A phenylalanine near the end of a helix is the most distinctive residue of this site on a rhodanese-like domain-containing protein from Vulcanococcus limneticus. Aliphatic side chains lie beside it, with charged residues farther out.

The target sequence is: MTFLPGPDHQQRVEAARRQIRELDTSAIKILLAFGTQLIDLRDAAAFAAAHIPGARRVEREVLLAQAASLLPEPDASVVLVSASGATSAIASLALQNLGYTAVVSLRGGLRQWSGPLQGERAAAT

The starting design, a helical minibinder of 77 residues, is: MSEEEKKELKKLLKKLSPEKGKLFEDFMSYVREHRPPGFVSLEEKIEIAEFFLAADPERLKIVLAFVKRRIEKLEKQ

The two are predicted to dock like this:
């Protein structure tokens, strides 16, 4: 199955998770209430269907290639989210390696998010 | 109902360990010192207290540091 992550991917996720900060829904809700920015790494279709209110959608490769432009302050607080938390964990480590000191990944991704959602399917329900 | 929320907040604060209670008081004092009155709603105080009750100390430290950093940036605007 071409969509399943390979063993190398799983090893990178696990290594990243040992080196990054992960927070669950309850913690991220607090960060968002105080205005912490949130970047959603999922594709456009997933984002349009349902996303955390206020999120910016930025592809992982774009975020990493344009980090200095998109996140001009290395100490700015930012939350990264993905579908399962795997991509956002790897991206969090990559940002830390670029010198970003205040990056957090949503543990379990949007699959485990129990807070508010916005989007075509969220708004319709 | 503001009175019902005040009652709920009091119940949650009584459940906090002494260490978490001090952290909550210190955090709320920090917010009052650096932001206008009402910056944190009563509903939000309840959510924060619930988080303090459930969170392990490491996770609590991370969240408090991130919030303080955000408040500092708001002060510069």
């Amino acid at each position: 199955m071409t969509f399943l992550p390979g063993p190398d991917h799983q090893q990178r996720v696990e290594a990243a998770r040992r080196q990054i900060r992960e927070l669950d829904t309850s913690a991220i809700k607090i960060l968002l209430a105080f205005g912490t920015q949130l970047i959603d790494l999922r594709d456009a279709a997933a984002f349009a269907a349902a996303h955390i209110p206020g999120a910016r959608r930025v592809e992982r490769e774009v975020l990493l290639a344009q980090a200095a432009s998109l996140l001009p302050e290395p100490d700015a607080s930012v939350v990264l989210v993905s579908a399962s938390g795997a991509t956002s964990a790897i991206a969090s480590l990559a940002l830390q390696n670029l010198g970003y000191t205040a990056v957090v990944s949503l543990r379990g991704g949007l699959r485990q998010w129990s807070g508010p959602l916005q989007g075509e399917r969220a708004a319709a329900t | 109902m503001s009175e019902e929320e005040k009652k709920e907040l009091k119940k949650l604060l009584k459940k906090l360990s002494p260490e978490k209670g001090k952290l909550f008081e210190d955090f709320m004092s920090y917010v009052r010192e650096h932001r206008p009155p009402g910056f944190v709603s009563l509903e939000e105080k309840i959510e924060i207290a619930e988080f303090f009750l459930a969170a392990d100390p490491e996770r609590l430290k991370i969240v408090l540091a991130f919030v303080k950093r955000r408040i500092e940036k708001l002060e510069k605007q």

All structures here are computed models of target and binder, and every binding outcome is a prediction drawn from them. Initially, the binder's Phe27, Phe39, Val40, Ile48, Val67 and Ile71 gather around that phenylalanine, target Phe34, while its fourth helix runs past target Leu23 and Leu31 toward Asp75. Each variant carries several swaps in the binder and is compared with the parent, the best design so far.

F51I/V67H is predicted to diminish binding sharply. In the parent, Phe51 covers target Ser26, Ala27 and Ile30, and Val67 meets target Phe34. The variant has no reliable pose, so any explanation is tentative, but a polar histidine may suit this greasy surface poorly.

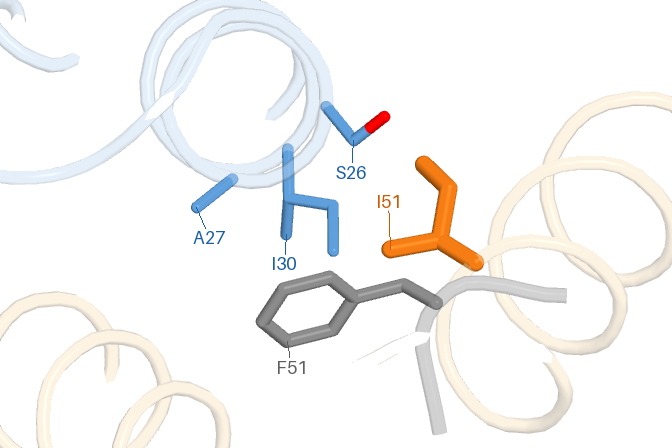
F51I beside target Ser26, Ala27 and Ile30, with the old side chain gray, the new one orange and target residues blue. Only one of the repeated predictions is pictured each time, with dashes for its possible hydrogen bonds; the text follows the consensus of the predictions, so the two can differ.

F51M/V63L/F66H is predicted to diminish binding. Met51 keeps the phenylalanine's partners, but Leu63 loses target Leu23. His66 gives up target Arg21 and Val103 while hydrogen bonding to Ser77. Binder Val40 and Ile48 also leave target Phe34, so the cost may be spread across the interface.

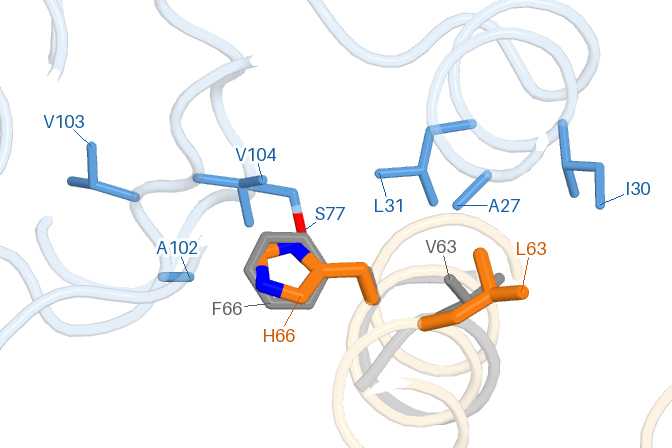
F66H and V63L with target Ala27, Ile30, Leu31, Ser77 and Val104.

With F51L/I62M, predicted binding is essentially unchanged. Leu51 still meets target Ser26 and Ile30, though not Ala27, and Met62 takes over the isoleucine's contacts with target Arg21 and Leu23. Both positions apparently accept another sizable hydrophobic residue, but the parent stays.

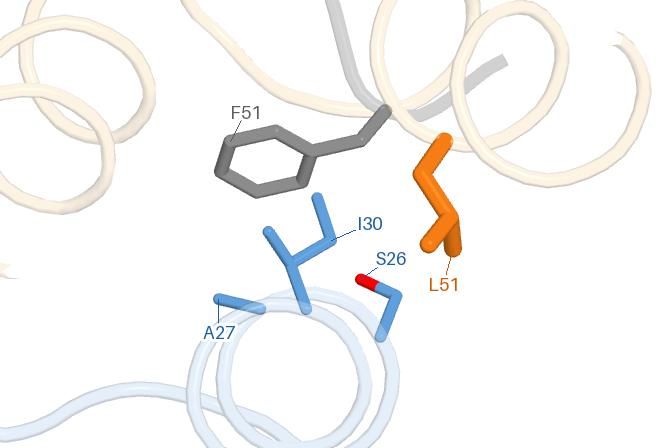
F51L with target Ser26, Ala27 and Ile30.

E43K/R70Q is predicted to boost binding and becomes the parent. Position 43 has no lasting target contact before or after, and Gln70 hydrogen bonds to the backbone of target Gly35 just as the arginine does. The contacts leave the gain unexplained, though they show that this bond needs no positive charge.

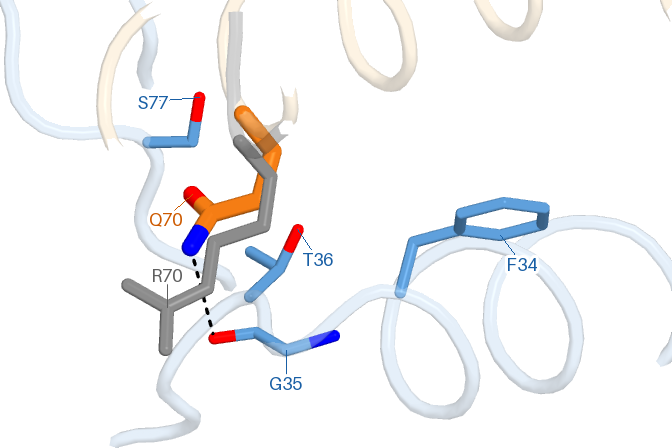
R70Q with target Phe34, Gly35, Thr36 and Ser77.

I48V/R59V/V67I leaves predicted binding about level and is not kept. The shorter Val48 holds target Phe34 but loses Ile30, and Val59 only grazes target Leu23, where the arginine rests. Ile67 preserves the valine's contact with Phe34, suggesting room for a slightly larger aliphatic group.

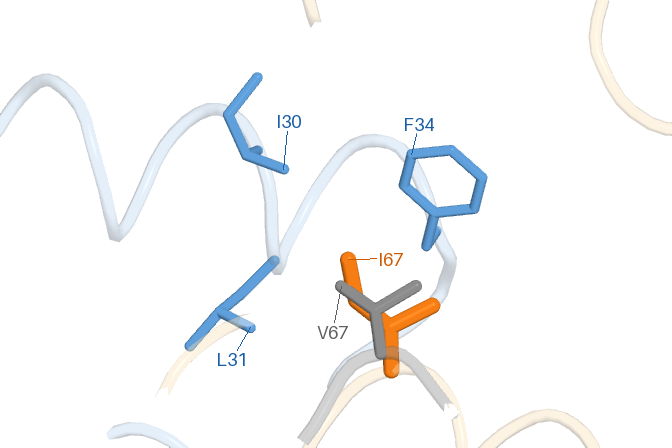
V67I with target Ile30, Leu31 and Phe34.

V40L/D56T likewise makes no appreciable difference to predicted binding, and the parent stands. Leu40 replaces valine against target Phe34, while loop position 56 has no regular target partner either way. Binder Gln70 gains contact with the ring as Ile48 loses it, perhaps an even exchange.

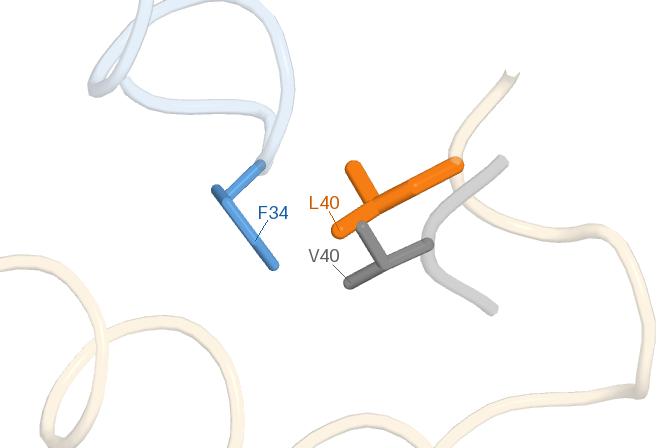
V40L beside target Phe34.

F39N/I62A is predicted to diminish binding greatly. Asn39 abandons the phenylalanine's contact with target Phe34, and Ala62 reaches neither target Arg21 nor Leu23. Each swap removes nonpolar surface from a different end of the site, and either could account for the loss.

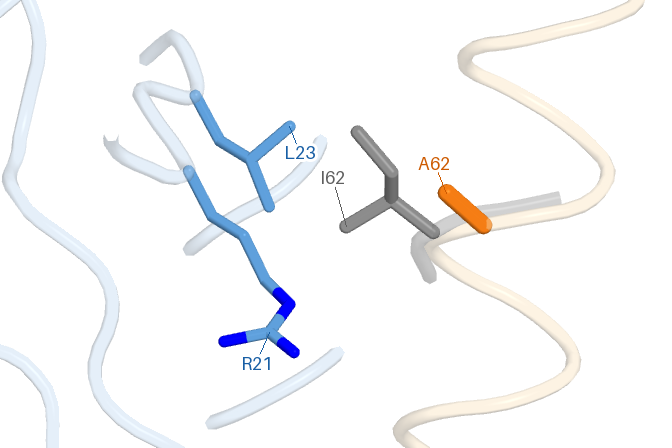
I62A with target Arg21 and Leu23.

A steep fall in predicted binding follows V31K/V67N. Both valines touch target Phe34 in the parent, whereas the variant cannot be placed with confidence. Burying a charge and an amide against the ring would plausibly cost hydration with little in return.

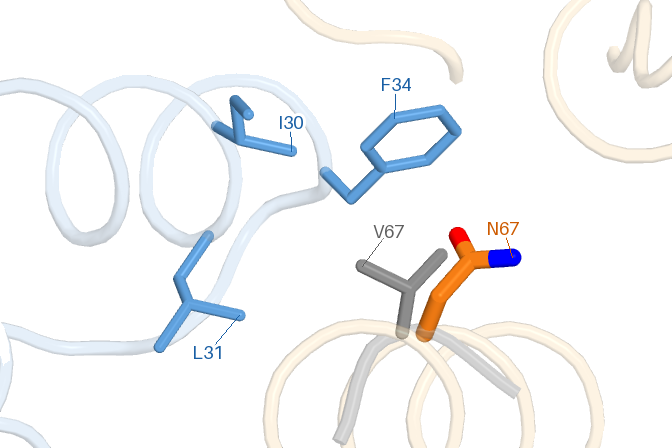
V67N with target Ile30, Leu31 and Phe34.

F27Y/I71T is also predicted to diminish binding severely. Tyr27 remains against target Phe34, but Thr71 scarcely reaches it, and binder Val31 and Val40 lose it too. The added hydroxyl groups may disturb the nonpolar cluster, and a new hydrogen bond from Arg59 to the backbone of target Glu22 seems not to compensate.

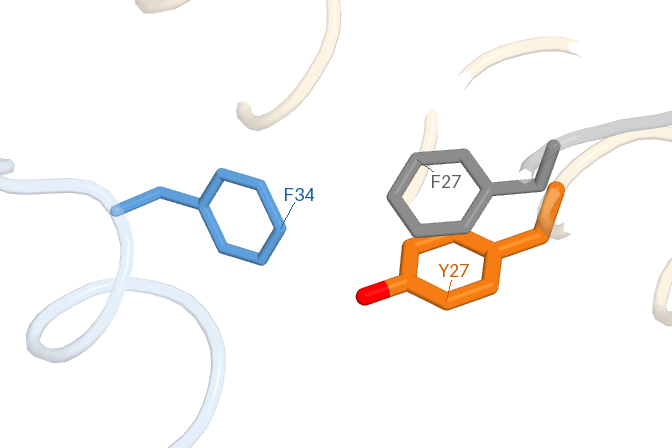
F27Y beside target Phe34.

For V40M/V63N, the prediction is much diminished binding. The parent's Val40 touches target Phe34, and Val63 nestles among target Leu23, Ala27 and Ile30. No trustworthy pose emerges, but an amide in that hydrophobic patch is a likelier liability than methionine in the loop.

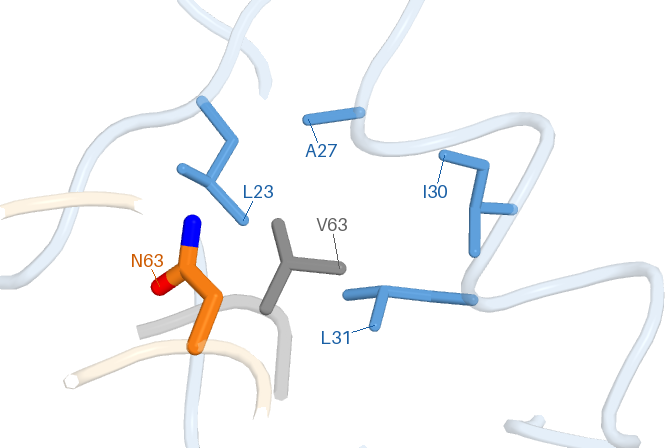
V63N, laid onto the parent's pose, with target Leu23, Ala27, Ile30 and Leu31.

E44Y/R59K is predicted to diminish binding. Tyr44 meets target Ala33 as the glutamate does, while Lys59 trades the arginine's packing on target Leu23 for a glancing touch. Since Val59 makes similarly weak contact in a neutral variant, Tyr44 or the accompanying loss of binder Phe39 from target Phe34 may matter more.

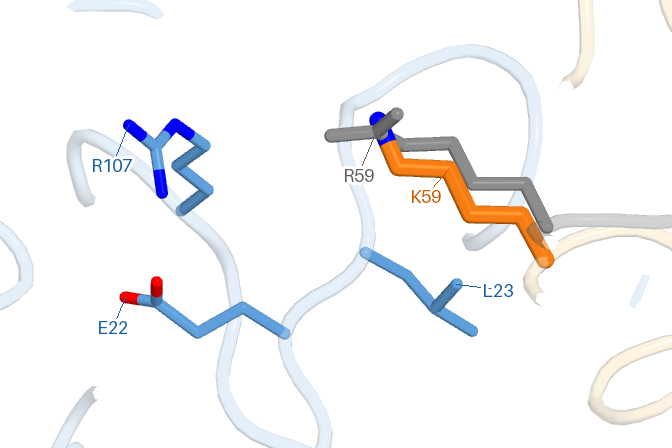
R59K with target Glu22, Leu23 and Arg107.

K20R/D56T/K68R is predicted to boost binding, and all three swaps are carried forward. None of these positions contacts the target consistently, before or after. Elsewhere, binder Glu47 forms a salt bridge with target Lys29 and Gln70 reaches target Phe34, so the benefit may be indirect.

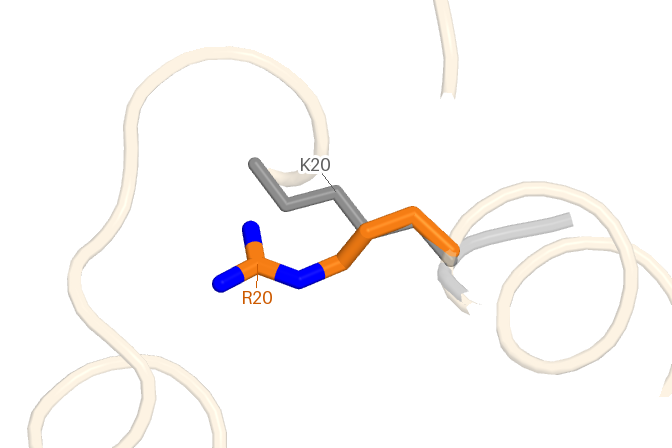
K20R, with no target residue near enough to be drawn.

Predicted binding declines with F39W/R69N. Trp39 still lies against target Phe34, although binder Gln70 no longer does. Asn69 exchanges the arginine's salt bridge with target Asp75 for a hydrogen bond to Ser77, probably a poorer match for this acidic edge.

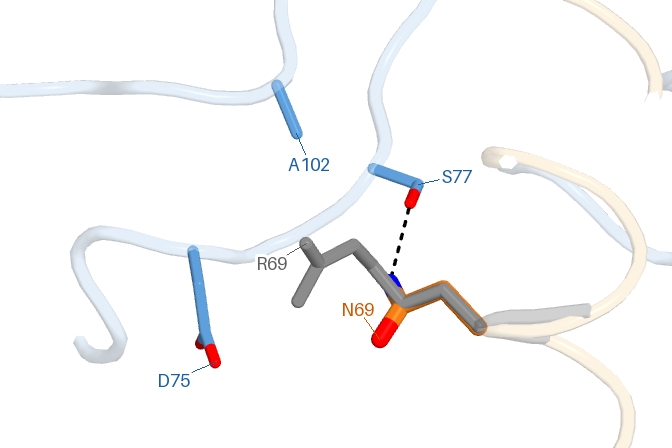
R69N with target Asp75, Ser77 and Ala102.

V63I/R69K, conservative as it looks, is predicted to diminish binding markedly. Ile63 gains target Leu31 but loses Leu23, and Lys69 only brushes target Asp75, without the salt bridge. Positive charge alone may not replace arginine's reach and geometry, though crowding at position 63 could also contribute.

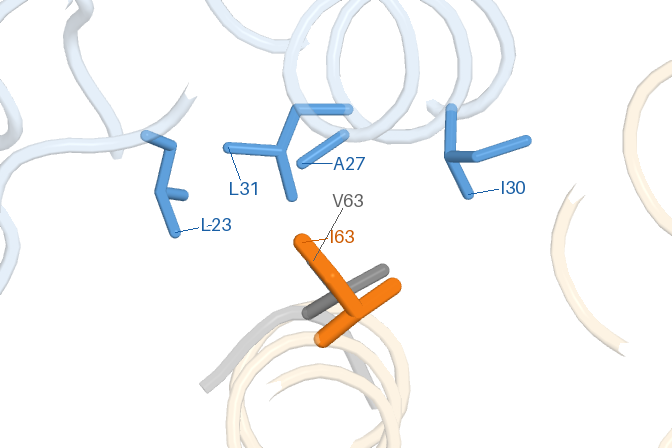
V63I with target Leu23, Ala27, Ile30 and Leu31.

I62A/R69S brings a large drop in predicted binding. The variant lacks a dependable pose, but both new side chains are presumably too short for the parent's contacts, those of Ile62 with target Arg21 and Leu23 and of Arg69 with target Asp75.

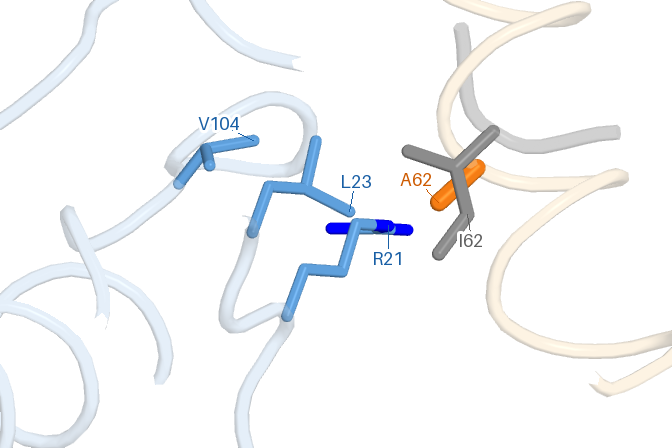
I62A with target Arg21, Leu23 and Val104.

F39Y/E44K/I48M is predicted to diminish binding. Each replacement keeps its predecessor's target partners: Phe34 for Tyr39, Ala33 for Lys44, and Ile30 and Phe34 for Met48. Only binder Gln70's contact with Phe34 disappears, which offers little explanation.

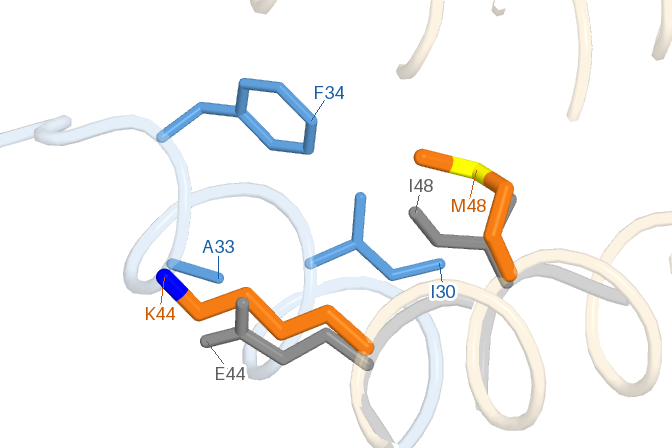
I48M and E44K with target Ile30, Ala33 and Phe34.

I62V/I71A/K73R is predicted to diminish binding substantially. Arg73 preserves the lysine's salt bridge with target Glu73, but Val62 loses target Arg21 and Ala71 falls short of target Phe34. Binder Phe39, Val40 and Ile48 also leave the ring, suggesting that the cluster rearranges when its side chains shrink.

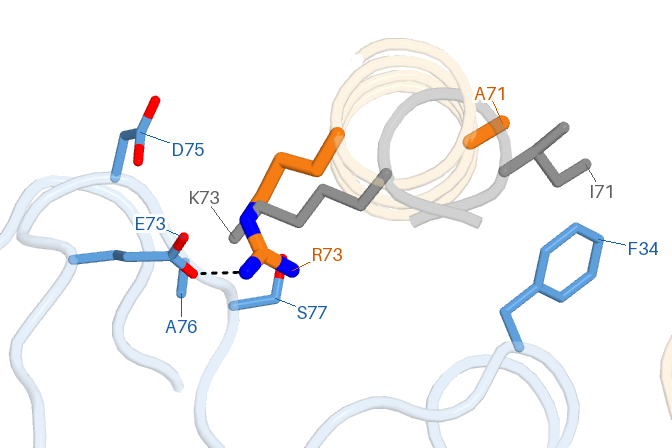
K73R and I71A with target Phe34, Glu73, Asp75 and Ala76.

V40L/F66I is predicted to boost binding and becomes the parent. Leu40 stays on target Phe34. Ile66 keeps target Leu31 but sheds the phenylalanine's contacts with Ser77, Ala102 and Val104, and binder Gln70 now packs against Ser77. The earlier neutral variant containing V40L hints that the smaller residue at 66 helps, although neither swap is tested alone and the contacts give no clear reason.

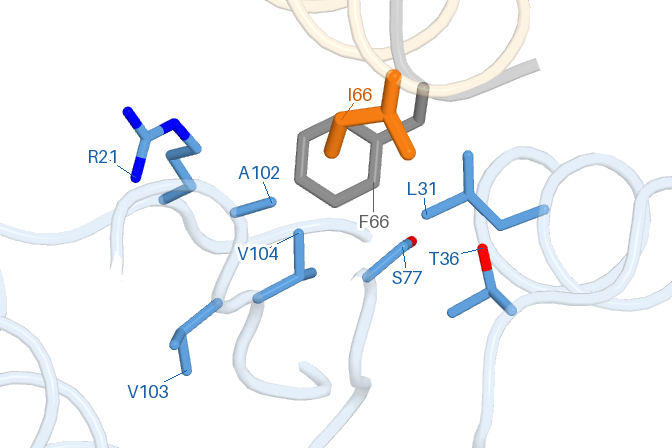
F66I with target Arg21, Leu31, Ser77, Ala102 and Val104.

V31L/F39Y is predicted to diminish binding. The binder's Leu31 and Tyr39 both retain contact with target Phe34, and Arg59 even gains a salt bridge with target Asp24. The contacts do not account for the decline, though extra bulk or a hydroxyl may fit poorly around the ring.

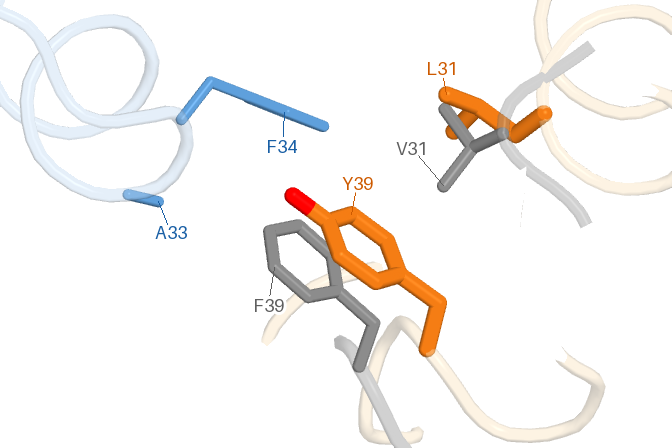
F39Y and V31L with target Ala33 and Phe34.

The best design overall therefore carries K20R/V40L/E43K/D56T/F66I/K68R/R70Q. It has a confidently modeled interface and is predicted to bind far better than the starting design.

Its sequence is: MSEEEKKELKKLLKKLSPERGKLFEDFMSYVREHRPPGFLSLKEKIEIAEFFLAATPERLKIVLAIVRRQIEKLEKQ

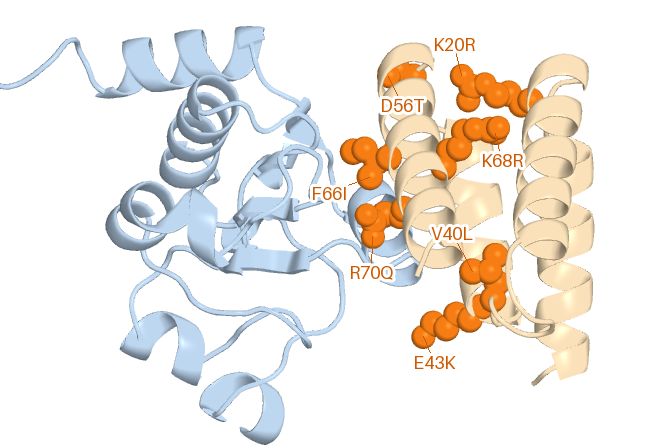
The final complex, with the target pale blue, the binder pale orange and side chains that differ from the start as orange spheres.

For this target, the predictions favor a nonpolar enclosure of Phe34, built from binder Phe27 and Phe39 with aliphatic residues at 31, 40, 67 and 71. Valine or leucine serves at 40, and valine or isoleucine at 67. Along the neighboring target surface, they favor Ile48 against Ile30, phenylalanine or leucine at 51, isoleucine or methionine at 62 against Arg21, Val63 in the patch around Leu23 and Ala27, and Ile66 against Leu31. At the rim, the preferred polar pairings join binder Arg69 to target Asp75, binder Lys73 to target Glu73 and Asp75, binder Glu47 to target Lys29, and binder Gln70 to the target's Gly35 backbone.

The predictions disfavor polar residues at 31, 63 and 67, smaller side chains at 62 and 71, and every replacement tried for Phe39, Val63 or Arg69. Because the swaps always come in groups, these preferences remain inferences, strongest where several variants agree.